# Fitting a minibinder to a methionine-rich surface

How does a small protein grip a surface made largely of flexible, oily side chains? This site on a bacterial DUF2383 domain-containing protein is helical and rich in methionine, with a tryptophan and several charged residues nearby. All structures and binding outcomes here are computed, and none was measured experimentally.

Target sequence: MTNDHTINLLRECSAGAKMAARSIDEVMGKVKDESLAKTLAASRENHEKLGDETRKELEARGSKTAEPALMAKGMSWMKTNMTLAVGADDAAIADLITDGCTMGIKSLSRYVNKNPEAEHKAKSLANSLVGLEEKLAHDLRAYL

Starting binder: SDEQRLIRLAMELVALVKTRDPSPATKARVSSLFDQILESVRRAPSEDDEFFDQWRDMLARFRGMVNRRFARLDAEQALSN

Backbone model:
């Protein structure tokens, strides 16, 4: 029987990876610098792959993703639509995505700490996602 | 509900920013909408201990971005006059 810690961590990993890829999609059309666009596209692809892997792990355990709360969906909507509405330049886009990376690292790290009995695979996926967020934040520094 | 109110306020704010109108009336309404959204979030129940802080930090960032855009628009209008 899969324990609750494993499911909790896998759900957060899946949601985090999907949210990151979606956030990149929402701003990609406004990115002007080709190198920045390549950086975001590569990160998007890696987040999508990790999200697919976490979803498969949930499905193998008879679990499903949960819908985010309405307030969390509102935050995502506002983040995306305000970025587009202010006519964000590349620096503003880099700033917003970097902030999302920082928030994701914090959230994932807390989930790992709160779910110490999670199976190794779930912890490994969480650590991989933290690594993706750290790499993206690092790569975006040149555009701030 | 507080959630429905938050959504309406957020939609109005985004719509006003899209107009690119730096008039004093629009600036005042935008500032008021930021404040009202934050208050609405403060009242809403939350399962996340950082829920309010995340919204506050995001709103502060957007307020800064919008204010810088208003300043740019004011400068452009002054040069046109």

Each mutant is made from, and compared with, the best design so far, called the working design.

## 1. L13Y/F62V

Binder Leu13, in helix 1, grazes target Met78 and Met82. Binder Phe62, in helix 3, touches both, plus Lys79 and Leu96. Does L13Y/F62V make the binder less effective?

No, it is predicted to be more effective, and both changes are kept. Tyr13 rests against target Met82 and hydrogen-bonds to its backbone, while Val62 meets target Thr83. The binder shifts, so redistributing bulk may improve its seating, but neither change can be credited alone.

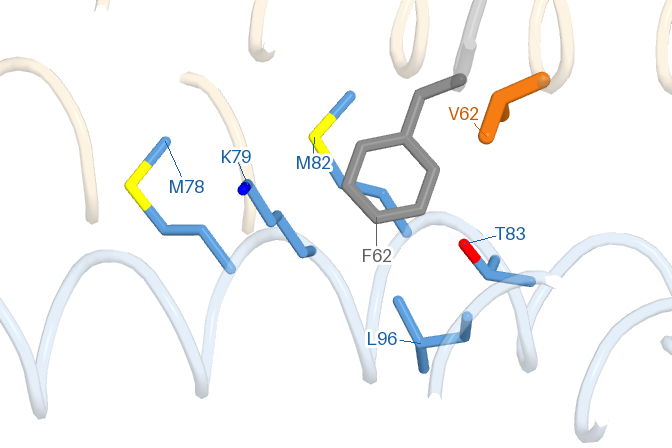
F62V with target Met78, Lys79, Met82, Thr83 and Leu96, showing the old side chain in gray, the new in orange and target residues in blue. These views use one predicted model apiece and draw its polar contacts as dashes; the discussion ignores those that don't recur across predictions.

## 2. S31A

Binder Ser31, in helix 2, makes no lasting contact with the target. Would S31A compromise the binder's hold?

Unlikely; the predicted hold stays about the same, and serine remains. Ala31 is also off the interface, which probably explains why the hydroxyl is dispensable.

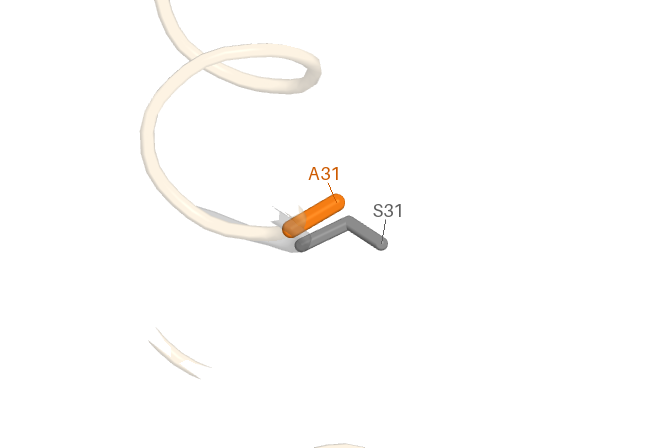
S31A, with no target residue near enough to draw.

## 3. L59I

Binder Leu59, in helix 3, lies against target Met82. What should L59I do to binding strength, if anything?

Little or nothing is predicted, so leucine stays. Ile59 keeps that contact, and binder Gln54 now reaches target Asp99. The two equally sized hydrophobic side chains appear interchangeable here.

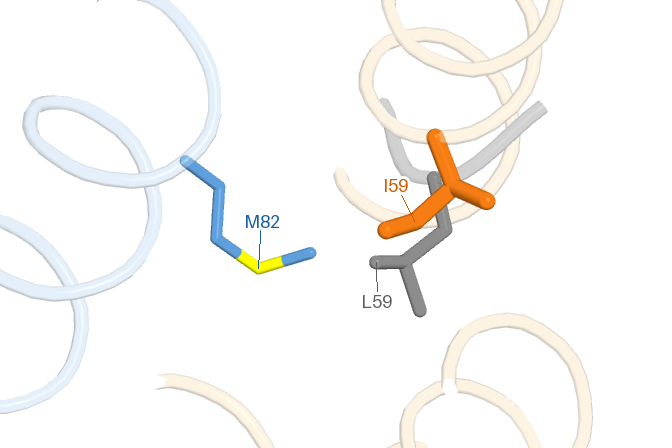
L59I beside target Met82.

## 4. R61E

Binder Arg61, in helix 3, forms salt bridges with target Asp95 and Asp99. How does R61E stack up against the working design?

It comes out ahead in predicted binding and is adopted. Glu61 pairs with target Lys79, though it sits near the like charge of Asp99. The binder shifts, and its Tyr13 loses the hydrogen bond but gains target Met78, while its Val14 reaches target Trp77. The new pairing and seating plausibly outweigh the losses.

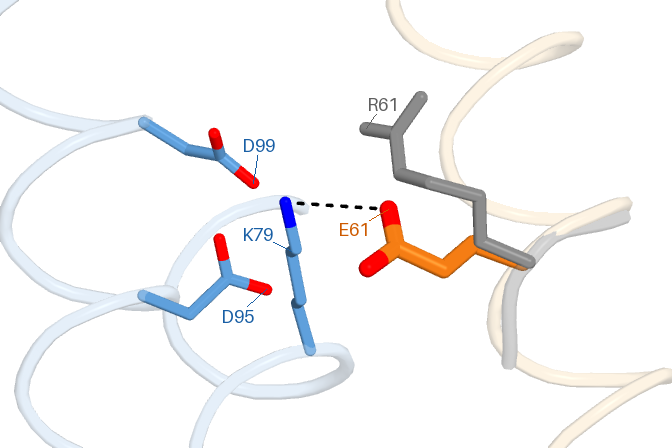
R61E with target Lys79, Asp95 and Asp99, the old binder overlaid on the new pose.

## 5. V14I/M65L

Binder Val14, in helix 1, touches target Trp77, Asn81 and Met82. Binder Met65, in helix 3, touches target Met82, Thr83 and Val86. If only improved binders are worth making, does V14I/M65L qualify?

It does not; predicted binding falls, and the pair is dropped. Ile14 meets target Asn81 and Ala85, while Leu65 retains only Thr83. Both lose target Met82, suggesting that shape matters beyond hydrophobicity, though either change could be responsible.

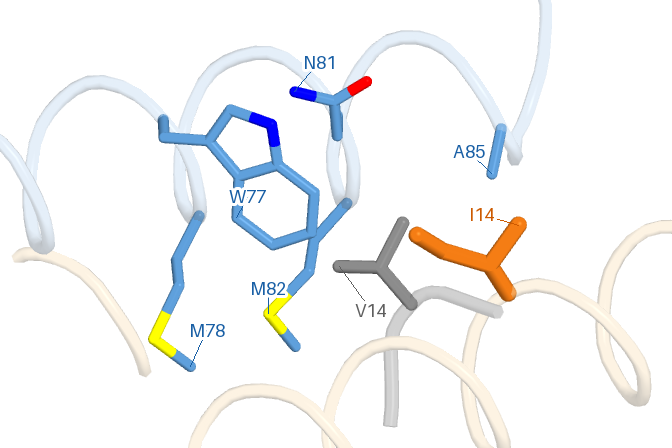
V14I among target Trp77, Met78, Asn81, Met82 and Ala85.

## 6. W55F

Binder Trp55, in helix 3, lies across target Met71, Gly74 and Met75. Does W55F render the binder less effective?

Yes, far less by prediction, so tryptophan stays. Phe55 reaches only Met75, and the binder shifts, parting its Tyr13 from target Met78 and its Val14 from target Trp77. The larger indole probably fills the space over the glycine and steadies the wider interface.

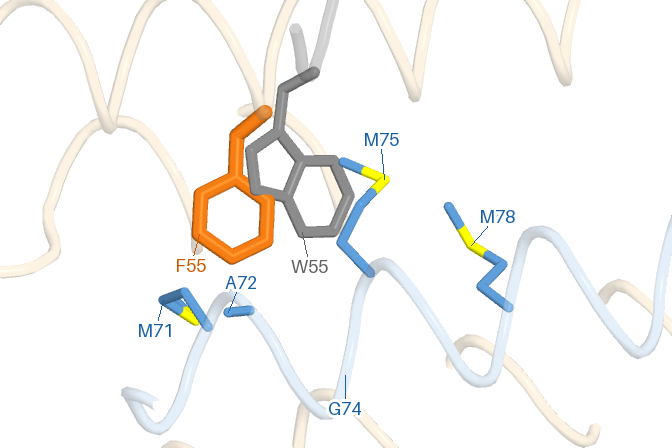
W55F with target Met71, Ala72, Gly74, Met75 and Met78.

## 7. R69H

Binder Arg69, in helix 3, leans on target Val86. Is R69H likely to loosen the hold?

No; the modelled hold tightens, and the change joins the working design. His69 still touches Val86, while binder Ile37 and Trp55 gain target Met78. A compact ring may suit this nonpolar neighbour better than a long charged chain, although the benefit could be indirect.

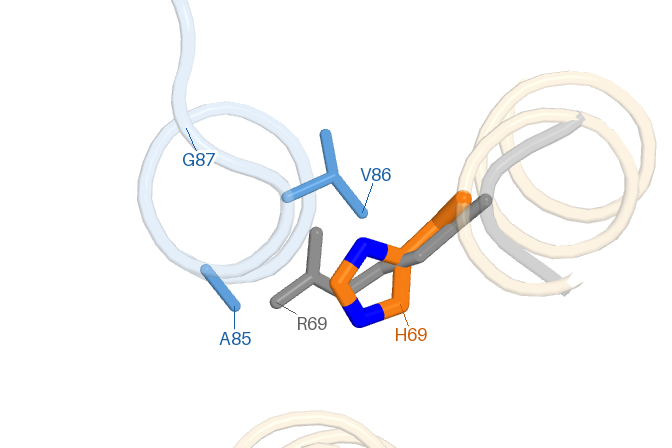
R69H near target Ala85, Val86 and Gly87.

## 8. A10H

Binder Ala10, in helix 1, sits against target Met78. What would you expect A10H to do to binding?

It is predicted to weaken binding greatly, and alanine is retained. The mutant cannot be placed reliably on the target, so its contacts are unknown. Most likely an imidazole ring cannot fit where a methyl group does.

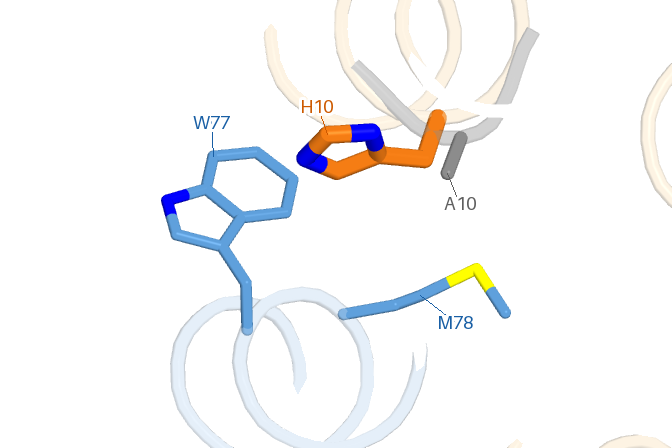
A10H overlaid on the earlier design's pose, with target Trp77 and Met78.

## 9. M11K

Binder Met11, in helix 1, contacts target Trp77. How does M11K compare with the working design?

Predicted binding is roughly level, and methionine stays. Lys11 still touches Trp77, although binder Trp55 loses target Met78. Lysine's hydrocarbon stem can probably stand in for methionine while its charge faces water.

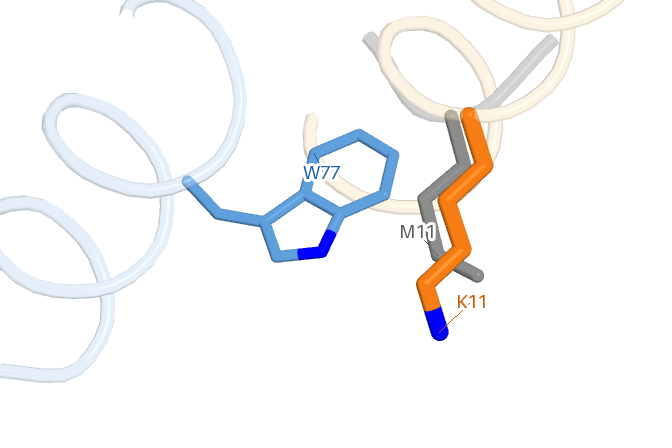
M11K beside target Trp77.

## 10. M58I

Binder Met58, in helix 3, nestles among target Met75, Met78 and Lys79. On a budget reserved for stronger binders, does M58I qualify?

It does not; computed binding is flat, and the change is set aside. Ile58 keeps Met75 and Lys79 but loses Met78, a contact this position apparently can spare.

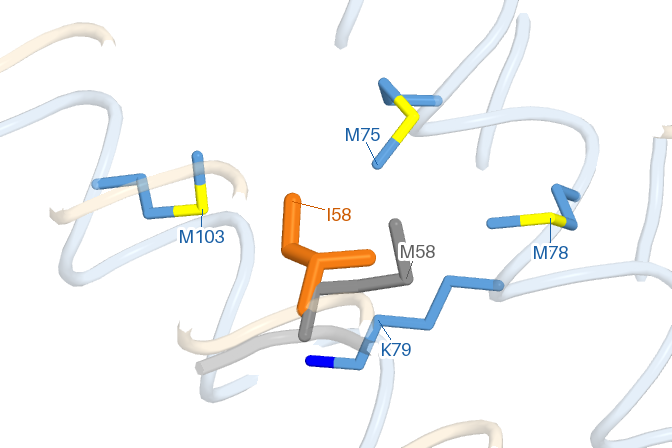
M58I with target Met75, Met78, Lys79 and Met103.

## 11. V14A/R72Y

Binder Val14 touches target Trp77, Asn81 and Met82, while binder Arg72, in helix 3, hydrogen-bonds to the backbone of target Val86. Does V14A/R72Y make binding less effective?

Yes, the predicted loss is large, and neither change is kept. Ala14 loses Asn81, Tyr72 finds no stable partner, and binder Ile37 and Trp55 leave target Met78. Reduced packing, the missing hydrogen bond or both could account for it.

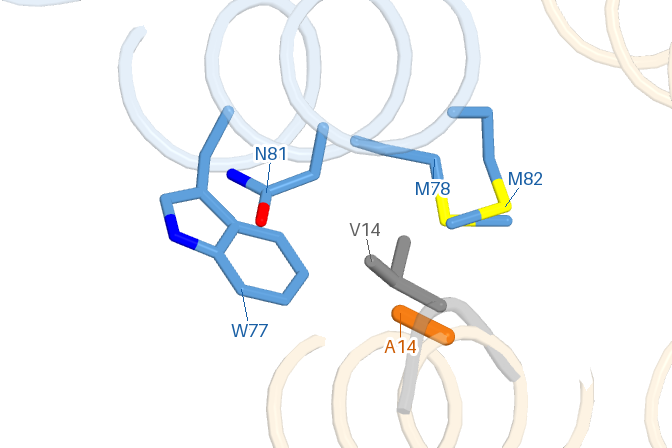
V14A with target Trp77, Met78, Asn81 and Met82.

## 12. R20G

Binder Arg20 sits in a loop without consistently touching the target. Would R20G compromise the hold?

Probably not; the computed hold is about the same, and arginine remains. Gly20 likewise has no target partner. Binder Trp55 loses target Met78, but the loop seems to tolerate losing a side chain and its charge.

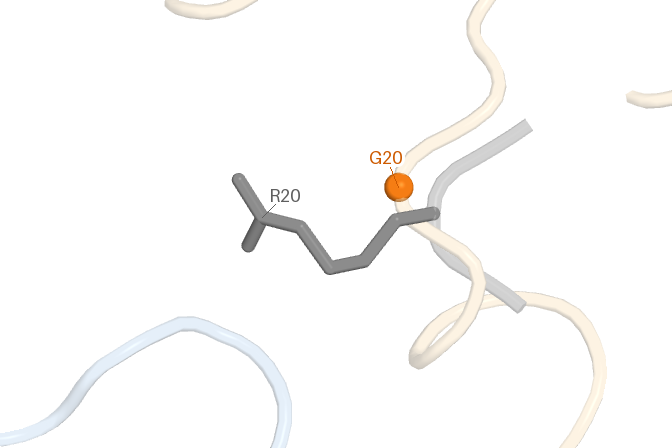
R20G, with no target residue close enough to show.

## 13. F51M

Binder Phe51, in helix 3, rests on target Met71. What effect, if any, should F51M have on binding?

It is predicted to strengthen binding and is carried forward. Met51 has no persistent target contact, so its own interactions do not explain the gain. Elsewhere, binder Leu6 and Leu59 gain target Met75 and binder Met58 gains target Met103, while binder Trp55 and Met58 leave target Met78. Removing the rigid ring may let these residues settle more favorably.

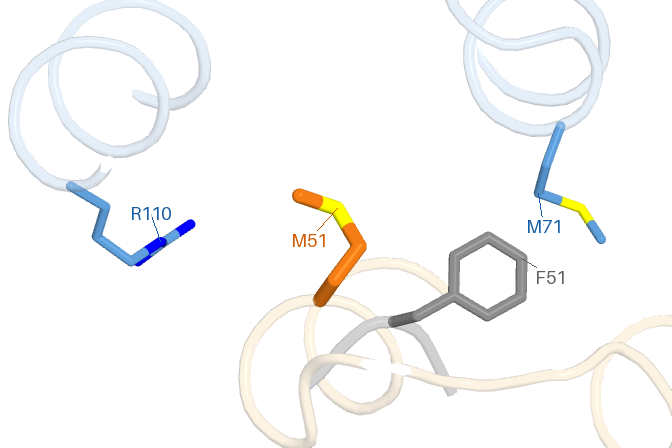
F51M with target Met71 and Arg110.

## 14. M58W

Binder Met58 now touches target Met75, Lys79 and Met103. Where does M58W stand against the working design?

It falls behind in predicted binding and is dropped. Trp58 keeps those partners, adds target Ser76 and hydrogen-bonds to the Met75 backbone. However, binder Arg72 loses its hydrogen bond to target Val86. The bulky ring may displace helix 3, so added local contact need not help overall.

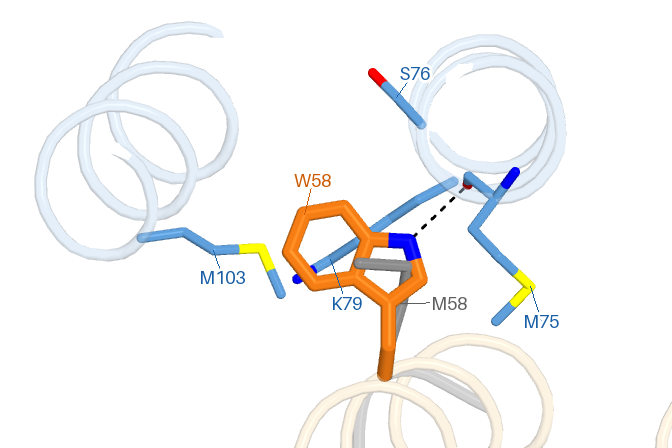
M58W among target Met75, Ser76, Lys79 and Met103.

## 15. V14K

Binder Val14 sits against target Trp77, Asn81 and Met82. If only gains in binding justify the expense, does V14K qualify?

It does not; predicted binding drops sharply, and valine stays. Lys14 hydrogen-bonds to target Asn81 and touches Ala85, but leaves Trp77 and Met82. The binder shifts, and helix 1 loses contacts with target Met71, Met75 and Met78. A long, charged side chain seems unable to replace valine's compact fit.

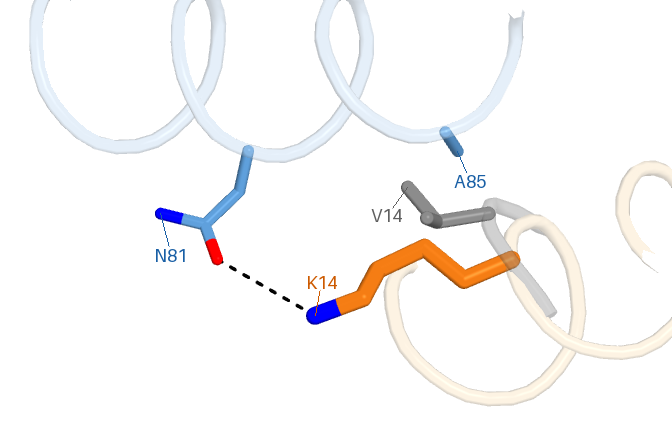
V14K with target Asn81 and Ala85, the old binder overlaid on the new pose.

## 16. Y13V

Binder Tyr13 contacts target Met78 and Met82. Does Y13V leave the binder less effective?

No, it is predicted to be about equally effective, and tyrosine remains. Val13 keeps Met82, while binder Phe34 now reaches both methionines, perhaps compensating for the missing ring.

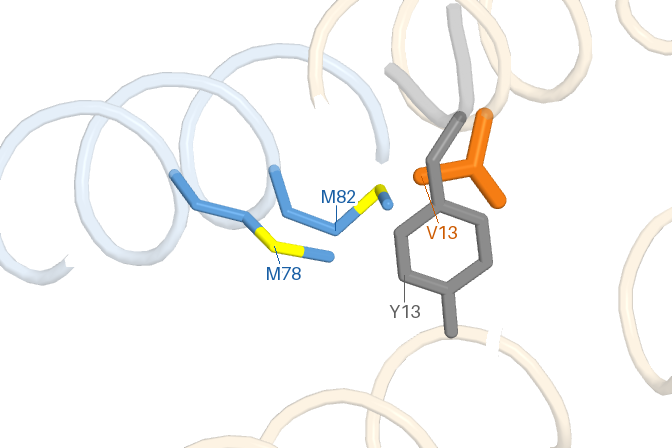
Y13V beside target Met78 and Met82.

## 17. Y13I/Q54I

Binder Tyr13 lies against target Met78 and Met82, while binder Gln54, in helix 3, only brushes target Met103, Lys106 and Arg110. Would Y13I/Q54I compromise the hold?

Yes, severely by prediction, and the pair is discarded. Ile13 keeps Met82, Ile54 meets target Met75, and the binder shifts, parting its Glu3 from target Met71 and its Ile7 from target Leu70. Since valine is tolerated at position 13, suspicion falls on losing polar Gln54 near charged target residues, but no mutant isolates that change.

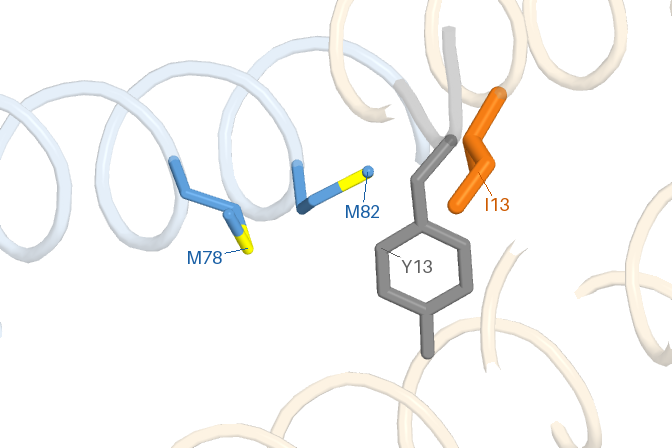
Y13I beside target Met78 and Met82.

## What this target wants

The best design is mutant 13, which carries L13Y/F51M/R61E/F62V/R69H and is predicted to bind far better than the start.

Its sequence: SDEQRLIRLAMEYVALVKTRDPSPATKARVSSLFDQILESVRRAPSEDDEMFDQWRDMLAEVRGMVNRHFARLDAEQALSN

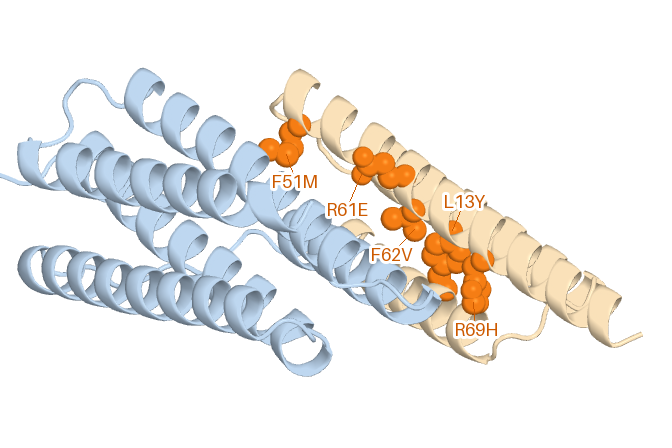
The final complex, with the target pale blue, the binder pale orange and side chains that differ from the start as orange spheres.

The predictions favor a closely fitted hydrophobic face, mainly from binder helices 1 and 3, covering target Met71, Met75, Trp77, Met78 and Met82. On the binder, that means a small alanine at 10, a compact valine at 14 and a broad tryptophan at 55. Medium hydrophobic side chains suit 58 and 59, position 13 accepts tyrosine or valine, and methionine is preferred to phenylalanine at 51. Around this core, they favor binder Glu61 paired with target Lys79, and binder His69 and Arg72 meeting target Val86.

They disfavor bulky rings at binder positions 10 and 58, lysine at 14 and a smaller ring at 55, as well as the pairs V14I/M65L, V14A/R72Y and Y13I/Q54I. In these models, a new hydrogen bond does not by itself make up for a disturbed fit.